Engineer: Which surface does this nanobody cover on its target, a DUF3887 domain-containing protein from Cytophagales?

Target: MKTILFSGILWLLAATCFGQSSDMELTNKLKEKIALACKLTDKDQIQRMQELHQTLFKKIDKTLEGPASYELVFQKPDSTLSKDLFEFIQFERLCCPWLRFQLTFSPGDGPVLLRMGDSVETKEMVYLVMELDKLPNKH

Starting nanobody: QVQLQESGGGLVQAGGSLRLSCKASGIDVSYSFVTWYRQAPGKERELVALIIGSDYPNTVDSVKGRFTISRDNVQNTVYLEMNNLKPEDTAVYYCNAIVLRFRGEYWGQGTQVTVSS

Backbone model:
Amino acid sequence: MKTILFSGILWLLAATCFGQSSDMELTNKLKEKIALACKLTDKDQIQRMQELHQTLFKKIDKTLEGPASYELVFQKPDSTLSKDLFEFIQFERLCCPWLRFQLTFSPGDGPVLLRMGDSVETKEMVYLVMELDKLPNKH
Amino acid sequence: QVQLQESGGGLVQAGGSLRLSCKASGIDVSYSFVTWYRQAPGKERELVALIIGSDYPNTVDSVKGRFTISRDNVQNTVYLEMNNLKPEDTAVYYCNAIVLRFRGEYWGQGTQVTVSS
């Protein structure tokens, strides 16, 4: 399955490292369910969302895990971060309309926080769909 | 033990309605990815409807506007309301749940829906 339609996740999949195949099989079934909900079908918009995802990933300083959500921390936001985050969220809401987003802007040039999810179910979907396993863990 | 029990199938004339139920035990439907599938004779099983997260229901295009999925967290039950049924909707309907935390996928036994012309 080509999953270009998933939540801005780049699905040119090289995921042959996988697995204990039961995890990969379950992951693929969940991606199929997510694709049913996705309303982002325009190729130019999909490509733009993929570019935004790559750009934003490079700017993430750490990921905080909560009981019902994940929170991305942008410790030193640059001049384009806010516009990129708004655009990213607009595309993600077309593909993942079931997902809650919360942006927090600290005073001045302080950190920007992006919280995603509002339940155990959606938290685990965020981890999978946003490929958070590929980000540097907090230490 | 996890169990999914479908009910509500039967024989109905075209244009009629049925409400399928999927009652769960051993898992909490509010923390599960619950999906309705169907399988017509001689065809592959196909996804029909799902409900995700904060009760966001979705249906495939072929049943959009006719089928509605919903969830009752108190009864731990997921429903499929089927209206304006057509002979092409004849199939065995299955409830499926995926629970990532348990790394489990669970199926009900299926319930037959037969739509006569």
């Amino acid at each position: 399955m080509k999953t270009i339609l998933f939540s801005g996740i780049l699905w040119l999949l090289a995921a042959t490292c996988f697995g204990q195949s039961s995890d990969m099989e379950l992951t693929n079934k969940l991606k199929e369910k997510i694709a049913l909900a996705c309303k982002l079908t325009d190729k130019d918009q999909i490509q733009r969302m993929q570019e935004l995802h790559q750009t934003l990933f490079k700017k993430i300083d750490k990921t905080l895990e909560g009981p019902a959500s994940y929170e991305l921390v942008f410790q030193k936001p640059d001049s384009t971060l806010s516009k990129d985050l708004f655009e990213f969220i607009q595309f993600e809401r077309l593909c993942c309309p079931w997902l809650r987003f919360q942006l927090t802007f600290s005073p001045g040039d302080g950190p920007v926080l992006l919280r995603m999810g509002d339940s155990v179910e959606t938290k685990e979907m965020v981890y999978l769909v946003m490929e958070l396993d590929k980000l540097p863990n907090k230490h | 033990q996890v169990q999914l029990q479908e009910s509500g199938g039967g024989l109905v004339q075209a244009g009629g309605s049925l409400r399928l139920s999927c009652k769960a035990s051993g898992i909490d439907v509010s923390y599960s990815f619950v999906t309705w599938y169907r399988q017509a004779p001689g065809k592959e099983r196909e996804l029909v409807a799902l409900i995700i997260g904060s009760d966001y229901p979705n249906t495939v295009d072929s049943v959009k506007g006719r089928f509605t999925i919903s969830r009752d967290n108190v009864q731990n039950t997921v429903y499929l309301e089927m209206n304006n049924l057509k002979p092409e909707d004849t199939a065995v309907y299955y409830c499926n749940a995926i629970v990532l935390r348990f790394r489990g996928e669970y199926w009900g036994q299926g319930t037959q829906v037969t739509v006569s012309s």

Analyst: It covers two helical stretches of the target, D23 to A37 and V120 to L128, plus loop residues P97 and W98. Hydrophobic side chains such as L30 and M125 lie among charged ones such as K33, E121 and E124. Numbering is sequential along each chain, not by an antibody scheme. All structures and binding changes here are computed predictions, not observations.

Engineer: Does the L50M+R103K mutant bind less well than the starting design, our reference?

Analyst: No, it is predicted to bind about as well. In CDR2, L50 rests against target K33 and L36, while the similarly hydrophobic methionine meets K33 and A37. In CDR3, lysine preserves the positive charge of R103 and its salt bridge to target D23. Neither substitution is kept.

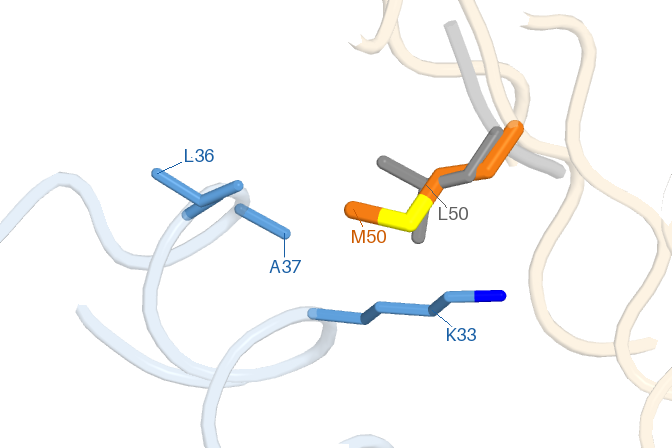
L50M is shown by target K33, L36 and A37, with the old side chain gray, the new one orange and target residues blue. Here and below, any dashes link polar atoms that lie close in one sampled model; some don't hold up in repeat predictions, and the text doesn't count them.

Engineer: How would I51L+I98S change engagement with the target?

Analyst: It weakens predicted engagement, so the reference stays. I51 in CDR2 only grazes target E121, whereas I98 in CDR3 lies against target L26, L30 and K33. A small polar serine probably covers that patch poorly, but the mutant has no reliable pose, and I51L may contribute.

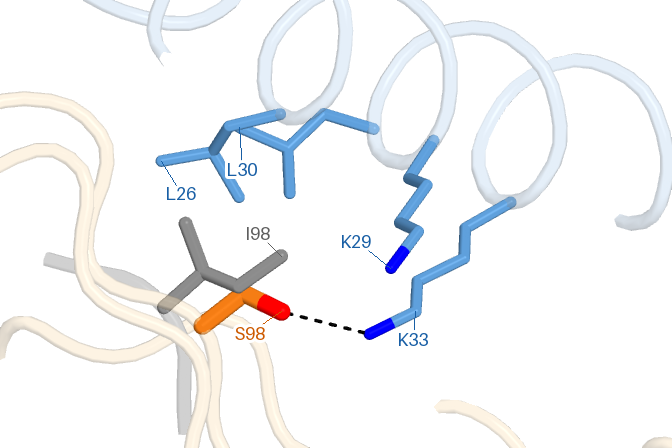
I98S is shown with target L26, K29, L30 and K33.

Engineer: Should S30V+F33Y be considered a downgrade?

Analyst: No, the prediction is essentially a lateral move, and it isn't adopted. In CDR1, position 30 only brushes target E121 either way. Tyrosine retains the packing of F33 against target L30, E121 and M125, adding hydrogen bonds to E124 and the E121 backbone. Binder R101 loses its salt bridge to target E124, which may offset those additions.

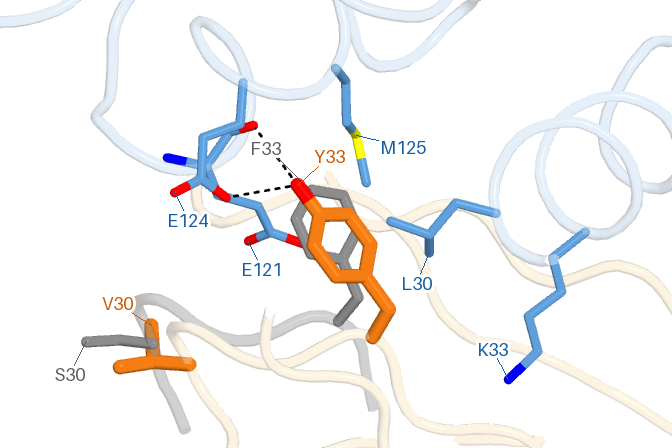
S30V+F33Y is shown with target L30, K33, E121, E124 and M125.

Engineer: Will the target be bound less tightly after L100K?

Analyst: Yes, less tightly in the prediction, so leucine stays. L100 in CDR3 sits against target L26, L30 and E124. Lysine could in principle pair with the glutamate, but burying a charge beside two leucines is likely costly. The mutant's placement is too uncertain to confirm that.

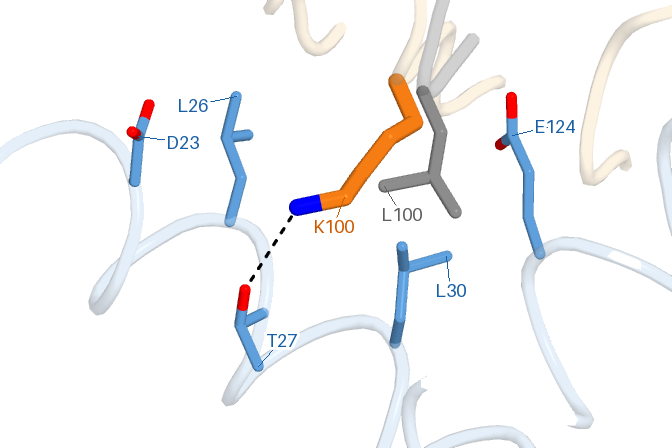
L100K is shown with target D23, L26, T27, L30 and E124.

Engineer: I need a binder at least as good as the reference. Does Y56F+L100I clear that bar?

Analyst: Yes, it is predicted to surpass it, and it becomes the reference. Either ring at CDR2 position 56 lies against target P97 and W98. Isoleucine at 100 keeps target L30 and E124 and shifts from L26 toward M125, while binder F33 trades packing against target E121 for K33. The branched side chain may fit better between the helices, though neither substitution is tested alone.

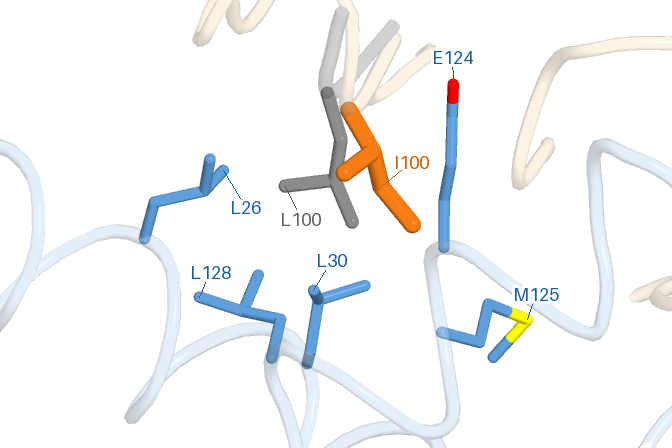
L100I is shown with target L26, L30, E124, M125 and L128.

Engineer: Does Y31L+F33L bind less well than this reference?

Analyst: No, modelled binding is about the same, and the reference stands. Binder position 31 gives up a marginal contact with target E121. F33 reaches target L30, K33 and M125, whereas leucine retains only K33. The contacts don't explain why that loss is tolerated.

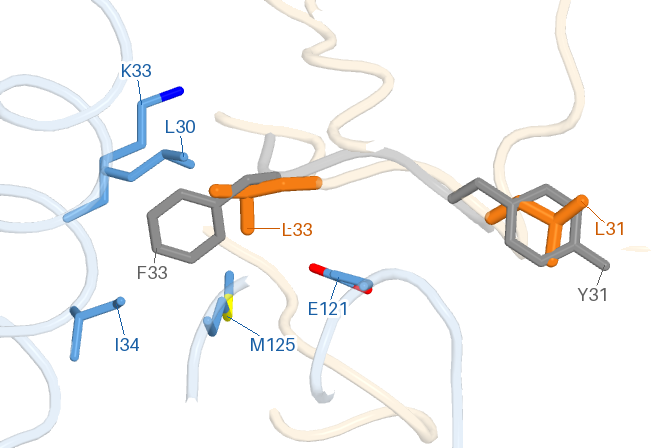
Y31L+F33L is shown with target L30, K33, I34, E121 and M125.

Engineer: What would Y31R+F56Y do to engagement?

Analyst: It strengthens computed engagement, and both substitutions carry forward. Where Y31 only skims target E121, arginine settles against it, bringing a positive charge to an acidic residue. Binder position 56 returns to tyrosine, still against target P97 and W98. Charge pairing is a plausible explanation, but the arginine's share isn't isolated.

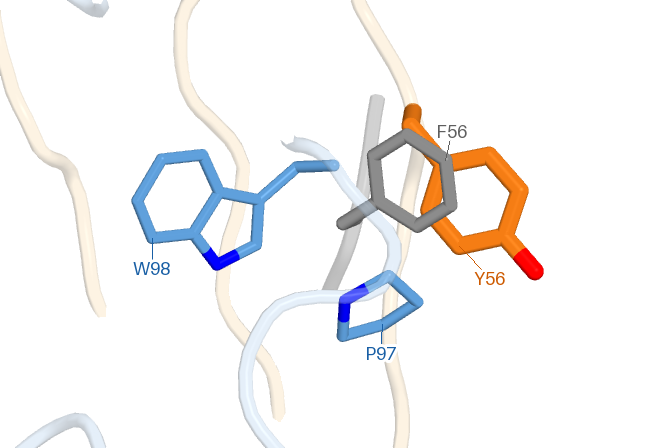
F56Y is shown with target P97 and W98.

Engineer: Would you count G53P as a downgrade?

Analyst: No, it is a large predicted upgrade and becomes the reference. G53 in CDR2 hardly reaches target S119 and T122, while proline presses against E121 and M125. Elsewhere, binder F33 gains target I34 and binder V60 gains target L36, although losses include the salt bridge from binder D61 to target K39. Proline adds a compact nonpolar ring and restricts the backbone, so it may both fill a gap and steady the loop.

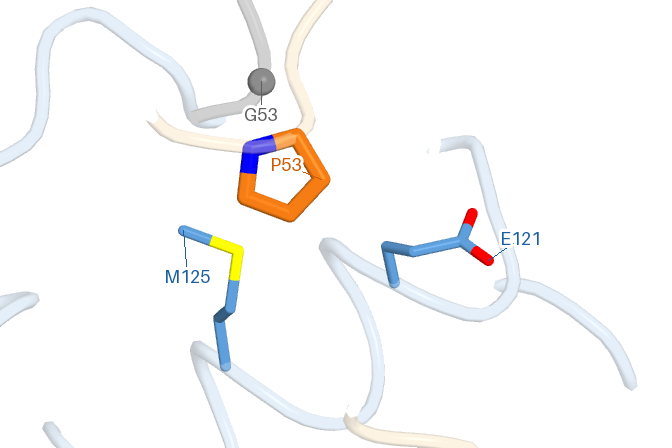
G53P is shown with target E121 and M125, the old binder laid onto the new pose.

Engineer: Is the target held less tightly after P53H+I100F?

Analyst: Yes, far less tightly by prediction, so both are dropped. Histidine leaves the proline's partners, target E121 and M125, to contact T122 and hydrogen-bond to D118. Phenylalanine at 100 loses target L30 and M125 and lies against V120, E121 and E124. The whole binder shifts, suggesting that one or both larger rings fit poorly between the helices.

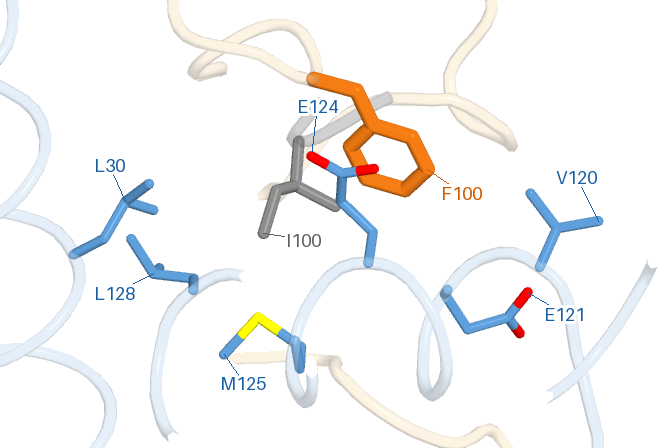
I100F is shown with target L30, V120, E121, E124, M125 and L128.

Engineer: Does R31Y+F33A at least match the reference?

Analyst: No, its predicted binding falls short, and it isn't kept. Tyrosine still touches target E121 but lacks the salt bridge that R31 makes there. F33 spans target L30, K33, I34 and M125, whereas alanine scarcely reaches L30. Losing either the charge pair or the hydrophobic bulk could account for the decline.

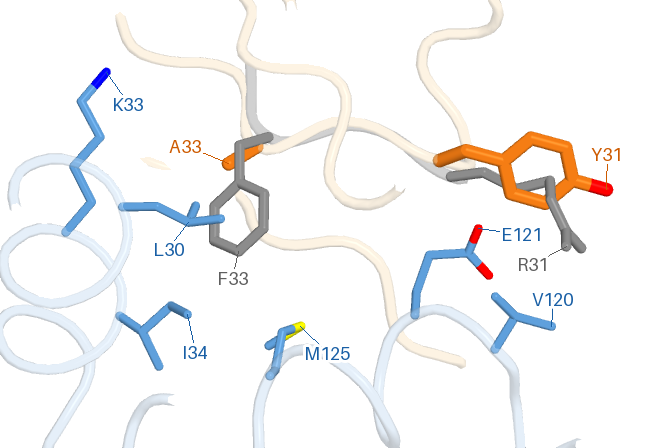
R31Y+F33A is shown with target L30, K33, I34, V120, E121 and M125.

Engineer: Does the R101T mutant bind less well?

Analyst: No, it is expected to bind about equally, and the reference is unchanged. R101 in CDR3 now leans on target V120, and threonine touches both V120 and E121. That suggests this position needs neither a long side chain nor a positive charge here.

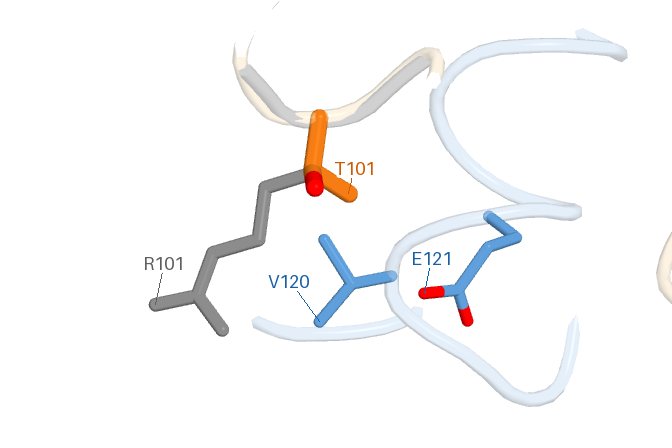
R101T is shown with target V120 and E121.

Engineer: How does I98K affect engagement?

Analyst: It greatly weakens predicted engagement, so isoleucine stays. I98 nestles among target L26, K29, L30 and K33. The mutant cannot be placed with confidence, but lysine would presumably bury a positive charge against leucines and close to two other lysines.

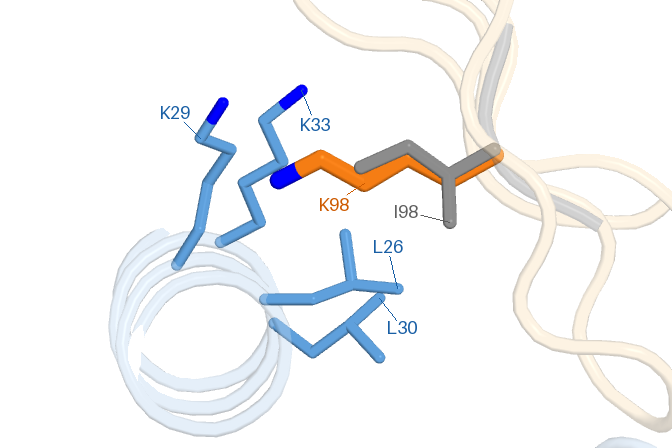
I98K is shown with target L26, K29, L30 and K33, the mutant laid onto the earlier design's pose.

Engineer: Is N58P a step down from the reference?

Analyst: No, it is modelled as a sideways step and isn't carried forward. N58 in CDR2 sits at the fringe of target A37, K39, P97 and W98, and proline makes firmer contact with A37, P97 and W98. However, binder T59 loses its backbone hydrogen bond to target K39, and binder D55 approaches the like-charged target D118. These effects may cancel.

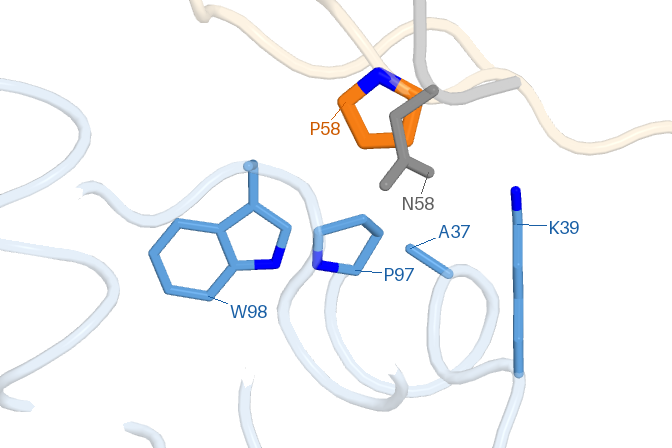
N58P is shown with target A37, K39, P97 and W98.

Engineer: Will binding be looser after F33Y+I98L?

Analyst: Yes, it is predicted to be much looser, and the reference holds. Of the target residues around I98, leucine keeps only K33, losing L26, K29 and L30. Tyrosine at binder position 33 keeps target L30 and M125 but loses K33 and I34. Binder I52 and P53 also lose target M125. Since F33Y is tolerated alongside S30V, shape at 98 is the likelier cause, though the background differs.

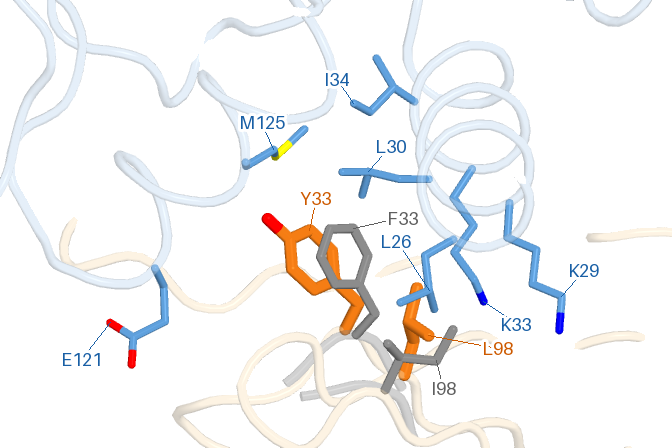
F33Y+I98L is shown with target L26, K29, L30, K33, I34, E121 and M125.

Engineer: I need something no worse than the reference. Does T59I+I100F qualify?

Analyst: No, its computed binding falls short, so neither is kept. CDR2 position 59 loses its backbone hydrogen bond to target K39 and has no stable contact left. Phenylalanine at 100 keeps target L30 and E124 but exchanges E121 and M125 for L128, and binder R103 loses its salt bridge to target D23. The ring may be too bulky, but both mutants containing it carry another substitution.

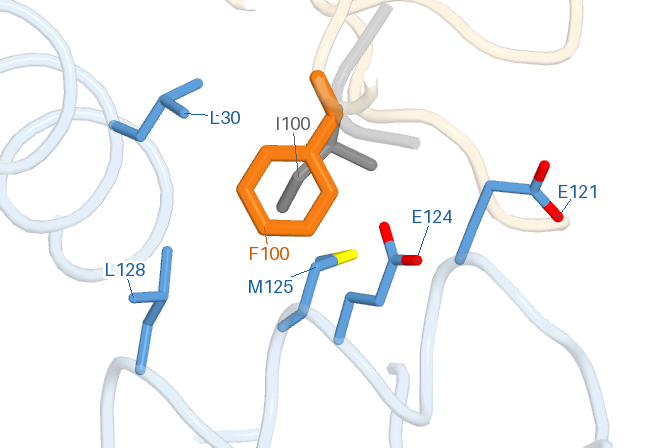
I100F is shown with target L30, E121, E124, M125 and L128.

Engineer: Which design comes out best overall?

Analyst: The one carrying Y31R+G53P+L100I, predicted to bind far better than the start, with a confidently modelled interface.

Final nanobody: QVQLQESGGGLVQAGGSLRLSCKASGIDVSRSFVTWYRQAPGKERELVALIIPSDYPNTVDSVKGRFTISRDNVQNTVYLEMNNLKPEDTAVYYCNAIVIRFRGEYWGQGTQVTVSS

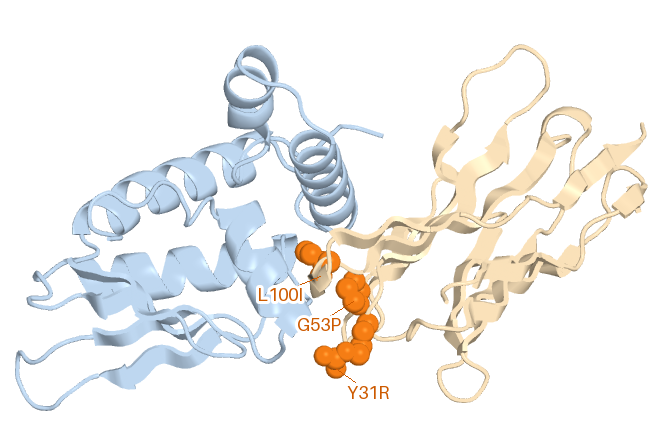
The final complex is shown with the target pale blue, the binder pale orange and the side chains that differ from the start as orange spheres.

Engineer: So what does this target want from a binder?

Analyst: The predictions favor closely fitting hydrophobic side chains across its two helices. Binder I98 covers target L26 and L30, while binder F33 and I100 bridge target L30 and M125. Proline at binder position 53, against target E121 and M125, is the clearest single gain. Binder position 33 accepts tyrosine or leucine in some combinations, and position 56 contacts the target loop with either tyrosine or phenylalanine.

Around that core, the favored design has complementary charges: binder R31, R103 and E105 pair with target E121, D23 and K29, respectively. Binder T35, Y37 and N96 hydrogen-bond to target K33.

The predictions disfavor lysine at binder positions 98 and 100. Less certainly, because the evidence comes from paired substitutions, they also disfavor serine or leucine at 98, alanine at 33, histidine at 53 and phenylalanine at 100.